Designing a Minibinder for a TerB Family Protein

A binder that covers a mixed protein surface must bury its nonpolar patches without stranding the charged and polar groups between them. The site considered here, on a TerB family tellurite resistance protein from Cytophagales, poses this problem: aliphatic side chains and an aromatic ring lie among aspartates, lysines and hydroxyl groups. All structures and binding outcomes below are computational estimates, and none has been measured.

Target sequence: MSQPLSQIDKNEFDHVKQAYYNIYAFVKSDYEGNNAFKACIDKWGEQLNIPDEALTERESISFKIPENKLASLEEIYDIVYMIYLDGVIEDVELSLTIKFAEKLGFEKHVVGDLLKAIVTAPYDGIPKEEVRNELTSYLKQILE

Starting binder, 71 residues: GFQEFRERAEAYARENGLSDDFIRLALVAYAMLVLGFTEDEAREYARRAFPGVSERDIERAIRLARDFLRQ

Predicted starting complex, target first:
Amino acid sequence: MSQPLSQIDKNEFDHVKQAYYNIYAFVKSDYEGNNAFKACIDKWGEQLNIPDEALTERESISFKIPENKLASLEEIYDIVYMIYLDGVIEDVELSLTIKFAEKLGFEKHVVGDLLKAIVTAPYDGIPKEEVRNELTSYLKQILE
Amino acid sequence: GFQEFRERAEAYARENGLSDDFIRLALVAYAMLVLGFTEDEAREYARRAFPGVSERDIERAIRLARDFLRQ
Repeated sequence: MSQPLSQIDKNEFDHVKQAYYNIYAFVKSDYEGNNAFKACIDKWGEQLNIPDEALTERESISFKIPENKLASLEEIYDIVYMIYLDGVIEDVELSLTIKFAEKLGFEKHVVGDLLKAIVTAPYDGIPKEEVRNELTSYLKQILE
Repeated sequence: GFQEFRERAEAYARENGLSDDFIRLALVAYAMLVLGFTEDEAREYARRAFPGVSERDIERAIRLARDFLRQ
């Protein structure tokens, strides 16, 4: 069951917007000309209701690797939240998310576990906030 | 894409009396192959992540994903 955007707490929404700007910049930097990734980014921006003035400013934002692996994990989960916005997982969303995770320095075995969590949680009916908590707890354990 | 494969995997499991774990495994295998993991990498991950699924059923899931992607 999907959760409406208006039910997300303000701090979580601000984090999601920051992650959106960063992955937008990543695609512009590393995948300029990839129309599928661009369409995915545009879809997420529309679903997040990014204001017109912020759309203009996102073009000036440079891609940044977060301070540490925990911050990087938080960004990845914010991207996973965007995948779940319309309740439909698409191949391009999986590809972009995993390319982003690899750029942030996550190892291949962690990527496999991220993929498993992403594709099986909707099948199991796990609420998206619960997926975030489980992923965060899991990766905190293996990163510390 | 992924949603069409999920429907295919569910139908396959229903026709062959296979478990929900088979379906979960097939979804993971599909995603790994889409992302360029080799079948050997998917097989090794599946053994670790789905210890209750037989080697035969792991191979069936990987084959299902591969055949779907080659359509």

In the starting model, the binder's first helix meets target Val88, Ile89, Asp91, Val119 and Tyr123. Its second helix spans the site from target Tyr123 to Ser95, and its third lies against target Lys108, Gly112, Asp113 and Lys116. Substitutions always refer to the binder, and each mutant is made from and compared with the working design, the best obtained so far.

1. The grip of the F2E mutant on the target is predicted to loosen greatly. Binder Phe2 packs against target Ile89 and Val119 and hydrogen-bonds through its backbone to Asp91. Glutamate gives up these contacts for target Tyr84, while binder Tyr30 loses Asp91. A carboxylate is probably a poor replacement for a ring on this nonpolar patch.

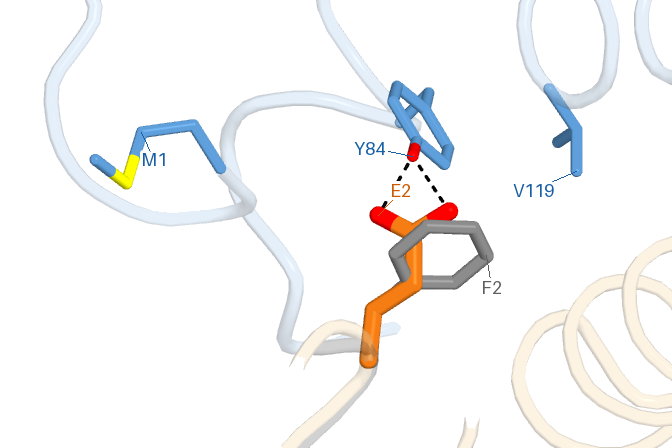
F2E near target Tyr84 and Val119, with the old binder laid onto the new pose; in close-ups the old side chain is gray, the new one orange and target residues blue. Throughout, dashed lines are the polar contacts of just the one model drawn; some don't hold up in repeat predictions, and the text doesn't count them.

2. Relative to the working design, R24Y + E41R gives a far poorer predicted binder. No reliable pose emerges. The pair removes the salt bridges from binder Arg24 to target Asp124 and from binder Glu41 to target Lys108. Arg41 would also bring positive charge toward that lysine, although the two effects cannot be separated.

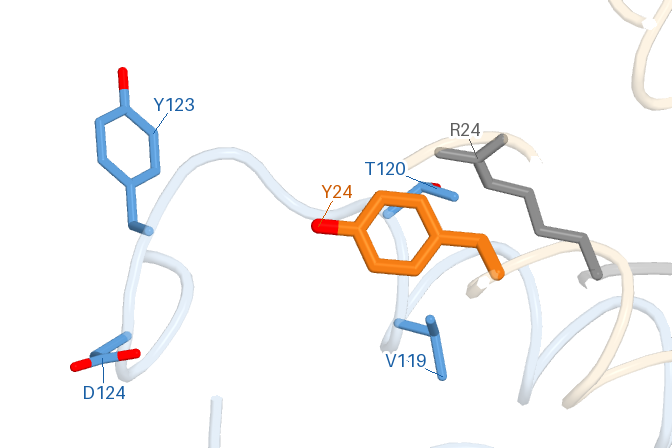
R24Y beside target Thr120, Tyr123 and Asp124.

3. V28Y makes predicted binding weaker. Binder Val28 rests on target Lys116; tyrosine keeps this contact, adds Leu115 and hydrogen-bonds to the Gly112 backbone. Binder Tyr45, however, loses its own bonds to Gly112 and Asp113 and shifts toward target Lys108 and His109. The new ring appears to gain its contacts by displacing a neighbor.

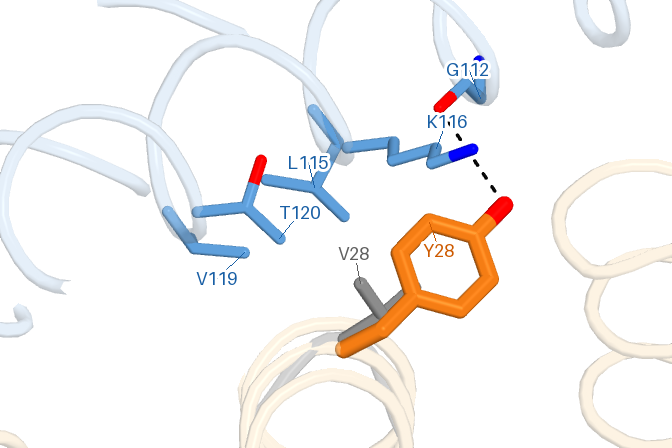
V28Y among target Gly112, Leu115 and Lys116.

4. For Q3E + F50Q, the computed verdict is much worse. The complex cannot be modelled with confidence. In the working design, binder Gln3 lies against target Val88, and binder Phe50 against Lys116. Either a new charge beside the valine or the loss of a ring against the lysine could be responsible.

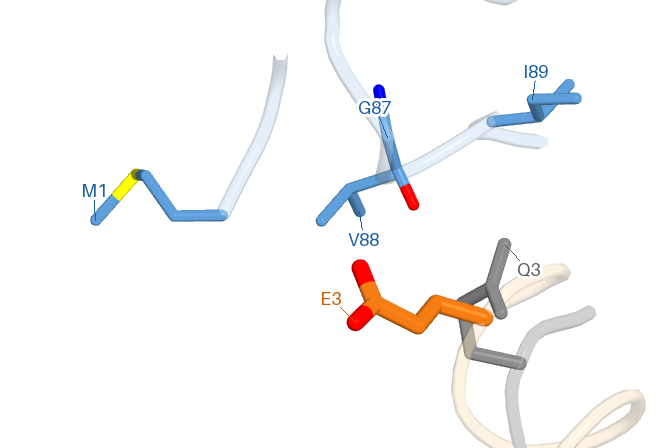
Q3E near target Gly87, Val88 and Ile89.

5. The predicted affinity of the I23V + A49S mutant increases. Valine, one carbon smaller than isoleucine, still packs on target Tyr123. Binder residue 49 trades packing against target Lys116 for a backbone hydrogen bond to it. That bond may help, but it does not use the serine hydroxyl, and neither substitution is tested alone. Both enter the working design.

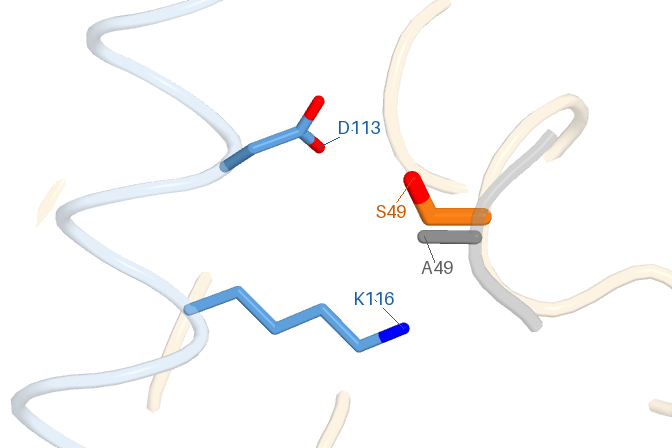
A49S beside target Asp113 and Lys116.

6. For L35N, the calculation gives tighter binding. Binder Leu35 packs against target Ser95, Ile98 and Leu115, whereas asparagine hydrogen-bonds to Ser95. An amide plausibly suits this partly polar spot by giving the serine hydroxyl a partner. The gain comes even though binder Arg6 and Val34 lose packing and Tyr45 loses its bond to target Gly112. Asn35 is carried forward.

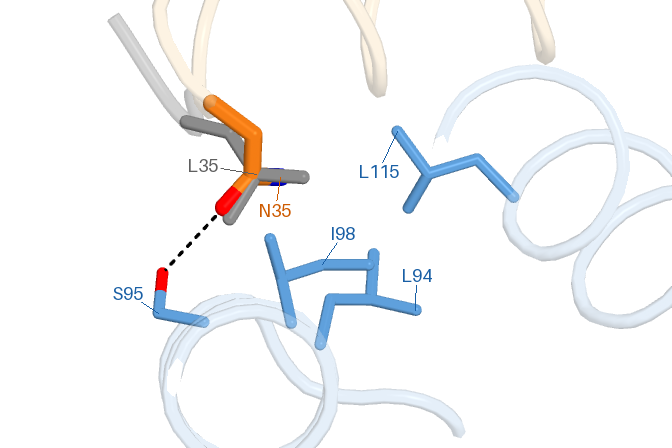
L35N among target Ser95, Ile98 and Leu115.

7. With R24Q + V28Q, the modelled grip slackens sharply. No trustworthy arrangement of the chains is found. Glutamine cannot reproduce the charge pairing of binder Arg24 with target Asp124, and at position 28 it puts an amide where valine offers a nonpolar surface to target Lys116. Either change could be costly.

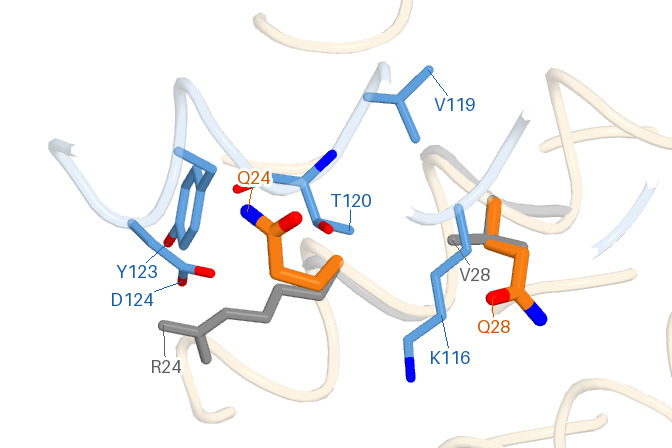
R24Q + V28Q laid onto the earlier design's pose, near target Lys116, Thr120 and Asp124.

8. N35K + E41Q is expected to bind far more poorly than the working design. Its placement on the target is uncertain. The substitutions remove the amide that bonds to target Ser95 and the carboxylate that pairs with target Lys108. They also make the binder more positive near that lysine, which may compound the loss.

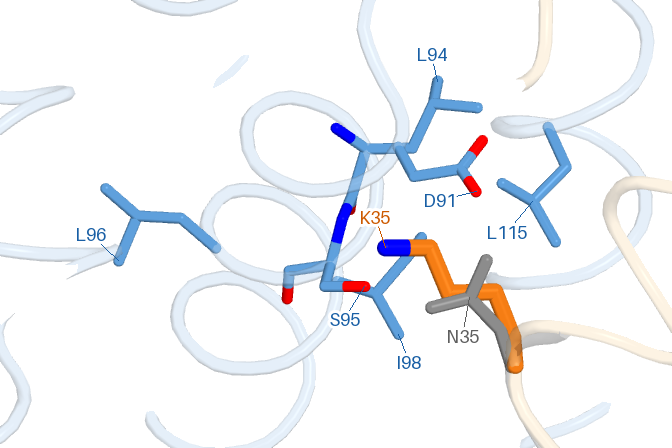
N35K laid onto the earlier design's pose, near target Ser95, Ile98 and Leu115.

9. Y30E + A31V makes computed binding much weaker. The model settles on no credible pose. Binder Tyr30 packs on and hydrogen-bonds to target Asp91, which glutamate would confront with a like charge. Binder Ala31 sits against target Leu115, where a branched valine may lack room. Both explanations remain conjectures.

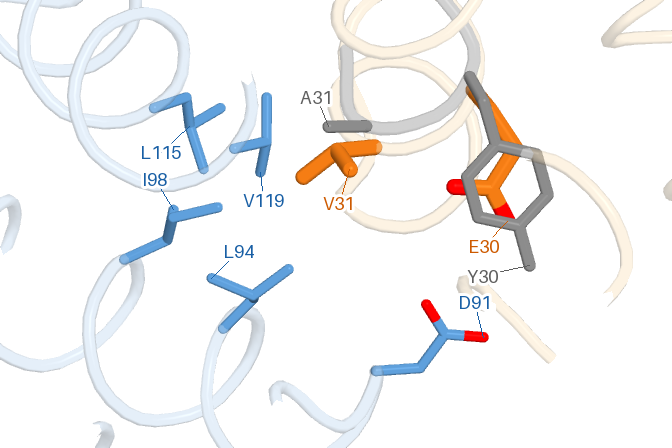
Y30E + A31V near target Asp91 and Leu115.

10. The prediction for V23A + Y45N is worse. Binder Ala23 scarcely reaches target Tyr123, and Asn45 only grazes Gly112, Asp113 and Lys116, where tyrosine supplies packing and a hydrogen bond to the aspartate. New contacts elsewhere, including binder Phe2 with target Leu94, evidently do not compensate for the shorter side chains.

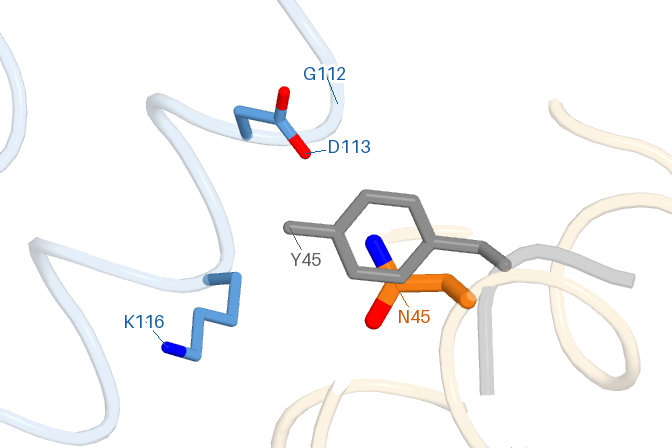
Y45N opposite target Gly112, Asp113 and Lys116.

11. The computed affinity of Y45F + S49N falls steeply. The binder adopts a different pose, with Phe45 against target Leu70, Leu73, Glu74 and Tyr77, and Asn49 hydrogen-bonded to Glu74. Removing the hydroxyl that bonds to target Asp113 may undermine the original arrangement, but Asn49 could equally contribute.

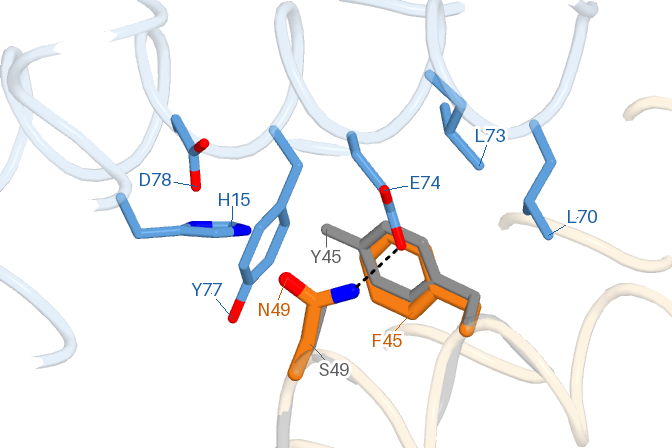
Y45F + S49N near target Leu70, Leu73, Glu74 and Tyr77, with the old binder laid onto the new pose.

12. For L27I, the calculation gives far weaker binding. No dependable pose is obtained. Binder Leu27 packs on target Val119 in the working design, and isoleucine is just as large and nonpolar. Its branch nearer the backbone may disturb the fit or the helix, but the contacts alone do not explain so large an effect.

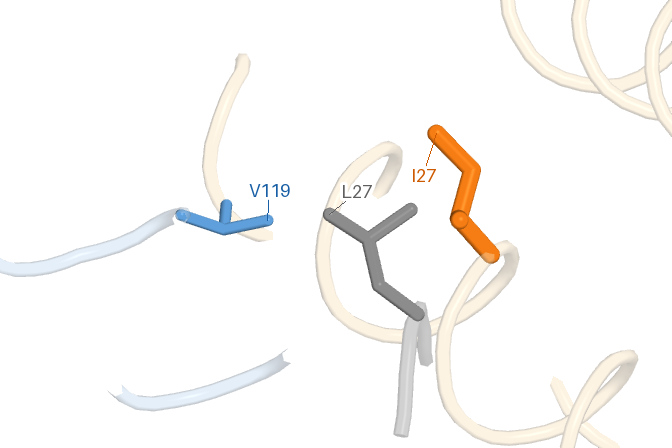
L27I beside target Val119.

13. The hold of D20W + Y45D on the target is predicted to loosen markedly. Binder Trp20 still packs on target Tyr123 but lacks the aspartate's hydrogen bond to it. Binder Asp45 forms a salt bridge with target Lys116, yet gives up the tyrosine's packing and lies close to the like-charged Asp113. A new ion pair thus appears insufficient when other interactions are sacrificed.

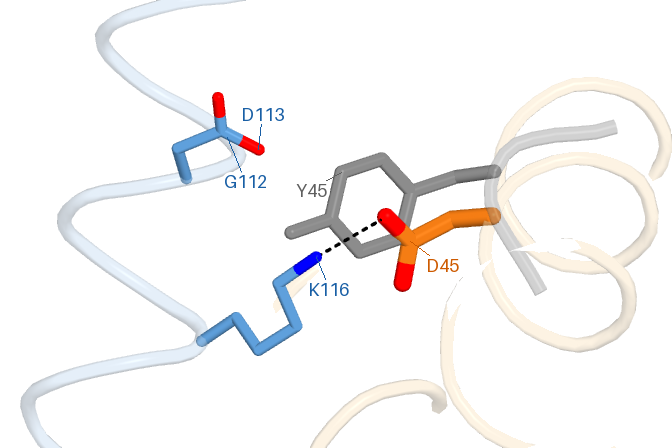
Y45D near target Gly112, Asp113 and Lys116.

14. Against the working design, E10I + V34I gives a better predicted binder. Like the glutamate it replaces, binder Ile10 packs on target Tyr123, but it does so without bringing a charge to the ring. Binder Val34 only brushes target Ser95, whereas isoleucine packs against Asp91. Improved nonpolar packing at either position could explain the gain, and both substitutions are retained.

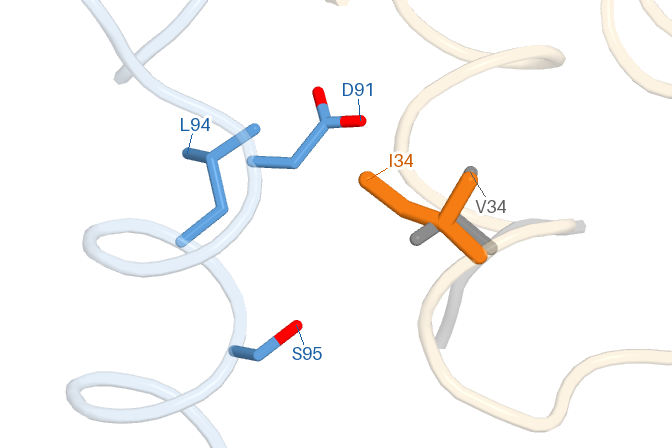
V34I near target Asp91, Leu94 and Ser95.

15. V28I + G36D leaves predicted binding about the same. Binder Ile28 keeps target Lys116 and adds Thr120. Where Gly36 hardly meets target Lys108, aspartate makes a backbone hydrogen bond to it and a salt bridge to Lys99. Binder Phe50 meanwhile loses Lys116, perhaps offsetting these additions. Neither substitution is kept.

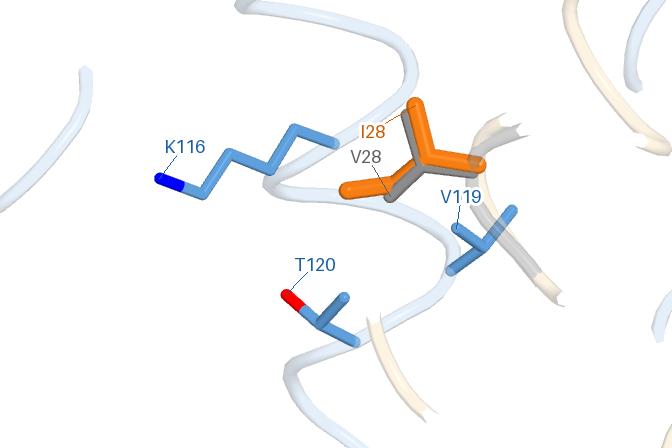
V28I beside target Lys116, Val119 and Thr120.

16. For F2Y + R24I, the computed verdict is far worse. Binder Tyr2 preserves the phenylalanine's contacts and adds target Leu94. Binder Ile24 makes only glancing contact with target Val119 and Thr120, losing the arginine's packing on Tyr123 and its salt bridge to Asp124. The contacts point toward position 24, although the pairing prevents a firm attribution.

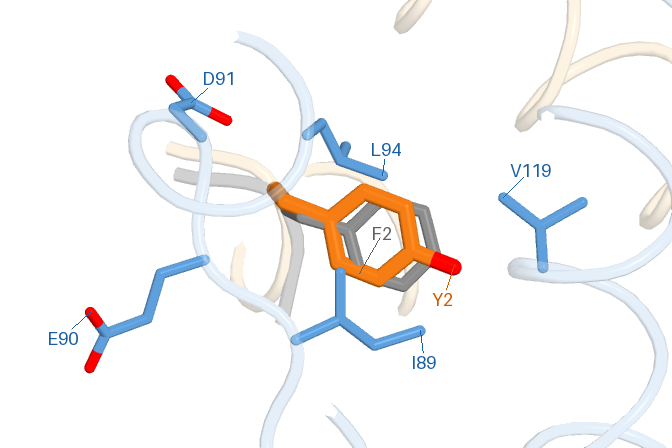
F2Y among target Ile89, Asp91, Leu94 and Val119.

17. The expected affinity of F2Y + N35Y decreases greatly. Binder Tyr2 keeps the old contacts and adds a hydrogen bond to the target's Val119 backbone. Binder Tyr35 retains the packing on target Ile98 that Asn35 now makes, but exchanges the bond to Ser95 for one to Glu102. Losing the serine may matter, as may the shared F2Y substitution; the contacts give no clear explanation.

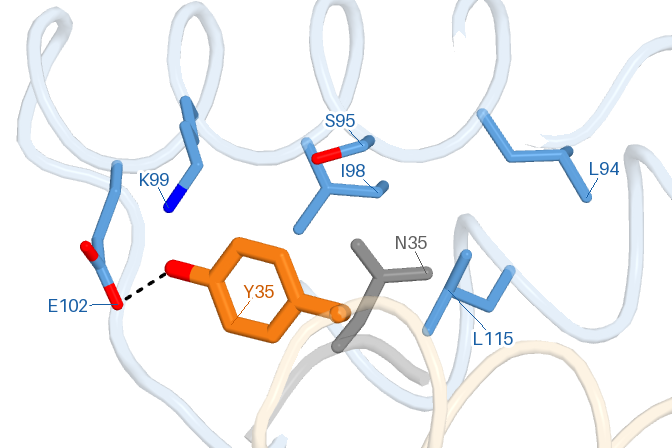
N35Y among target Ser95, Ile98 and Glu102.

The best design overall is mutant 14, which carries E10I + I23V + V34I + L35N + A49S. It is predicted to bind far better than the starting design, and its interface is modelled with confidence.

Final binder: GFQEFRERAIAYARENGLSDDFVRLALVAYAMLINGFTEDEAREYARRSFPGVSERDIERAIRLARDFLRQ

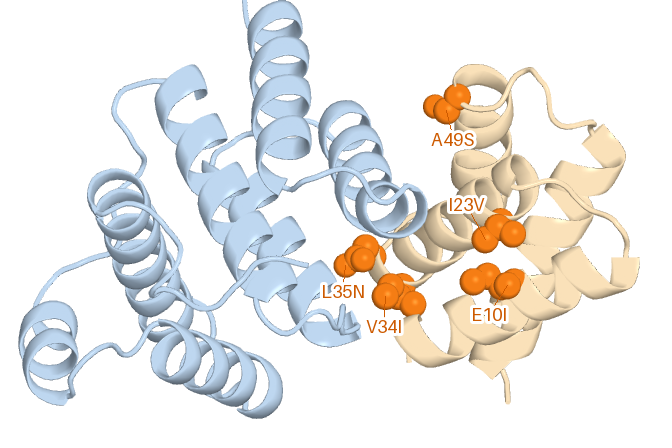
The final complex, with the target pale blue, the binder pale orange and side chains that differ from the start shown as orange spheres.

For this target, the predictions favor closely fitted nonpolar side chains on the binder: Phe2 against target Ile89 and Val119, Leu27 against Val119, and a compact residue at 28, valine or perhaps isoleucine, against Lys116. Substitutions made in pairs also support binder Ile10 and Val23 at target Tyr123, Ala31 at Leu115, Ile34 at Asp91 and Phe50 at Lys116. Ser49 is retained but has no clear contact in the final model.

Among polar groups, the most direct evidence favors binder Asn35 as a partner for target Ser95. The models also favor keeping binder Tyr30, Tyr45 and Asp20 hydrogen-bonded to target Asp91, Asp113 and Tyr123, respectively, along with the salt bridges from binder Arg24 to target Asp124 and from binder Glu41 to target Lys108. Every mutant altering these residues fares worse, though always with another substitution present.

The predictions argue against glutamate at binder position 2, a bulky ring at 28 and isoleucine at 27, and more tentatively against acids facing target Asp91 or Asp113 and added positive charge near target Lys108. They favor new contacts that leave the neighboring fit intact.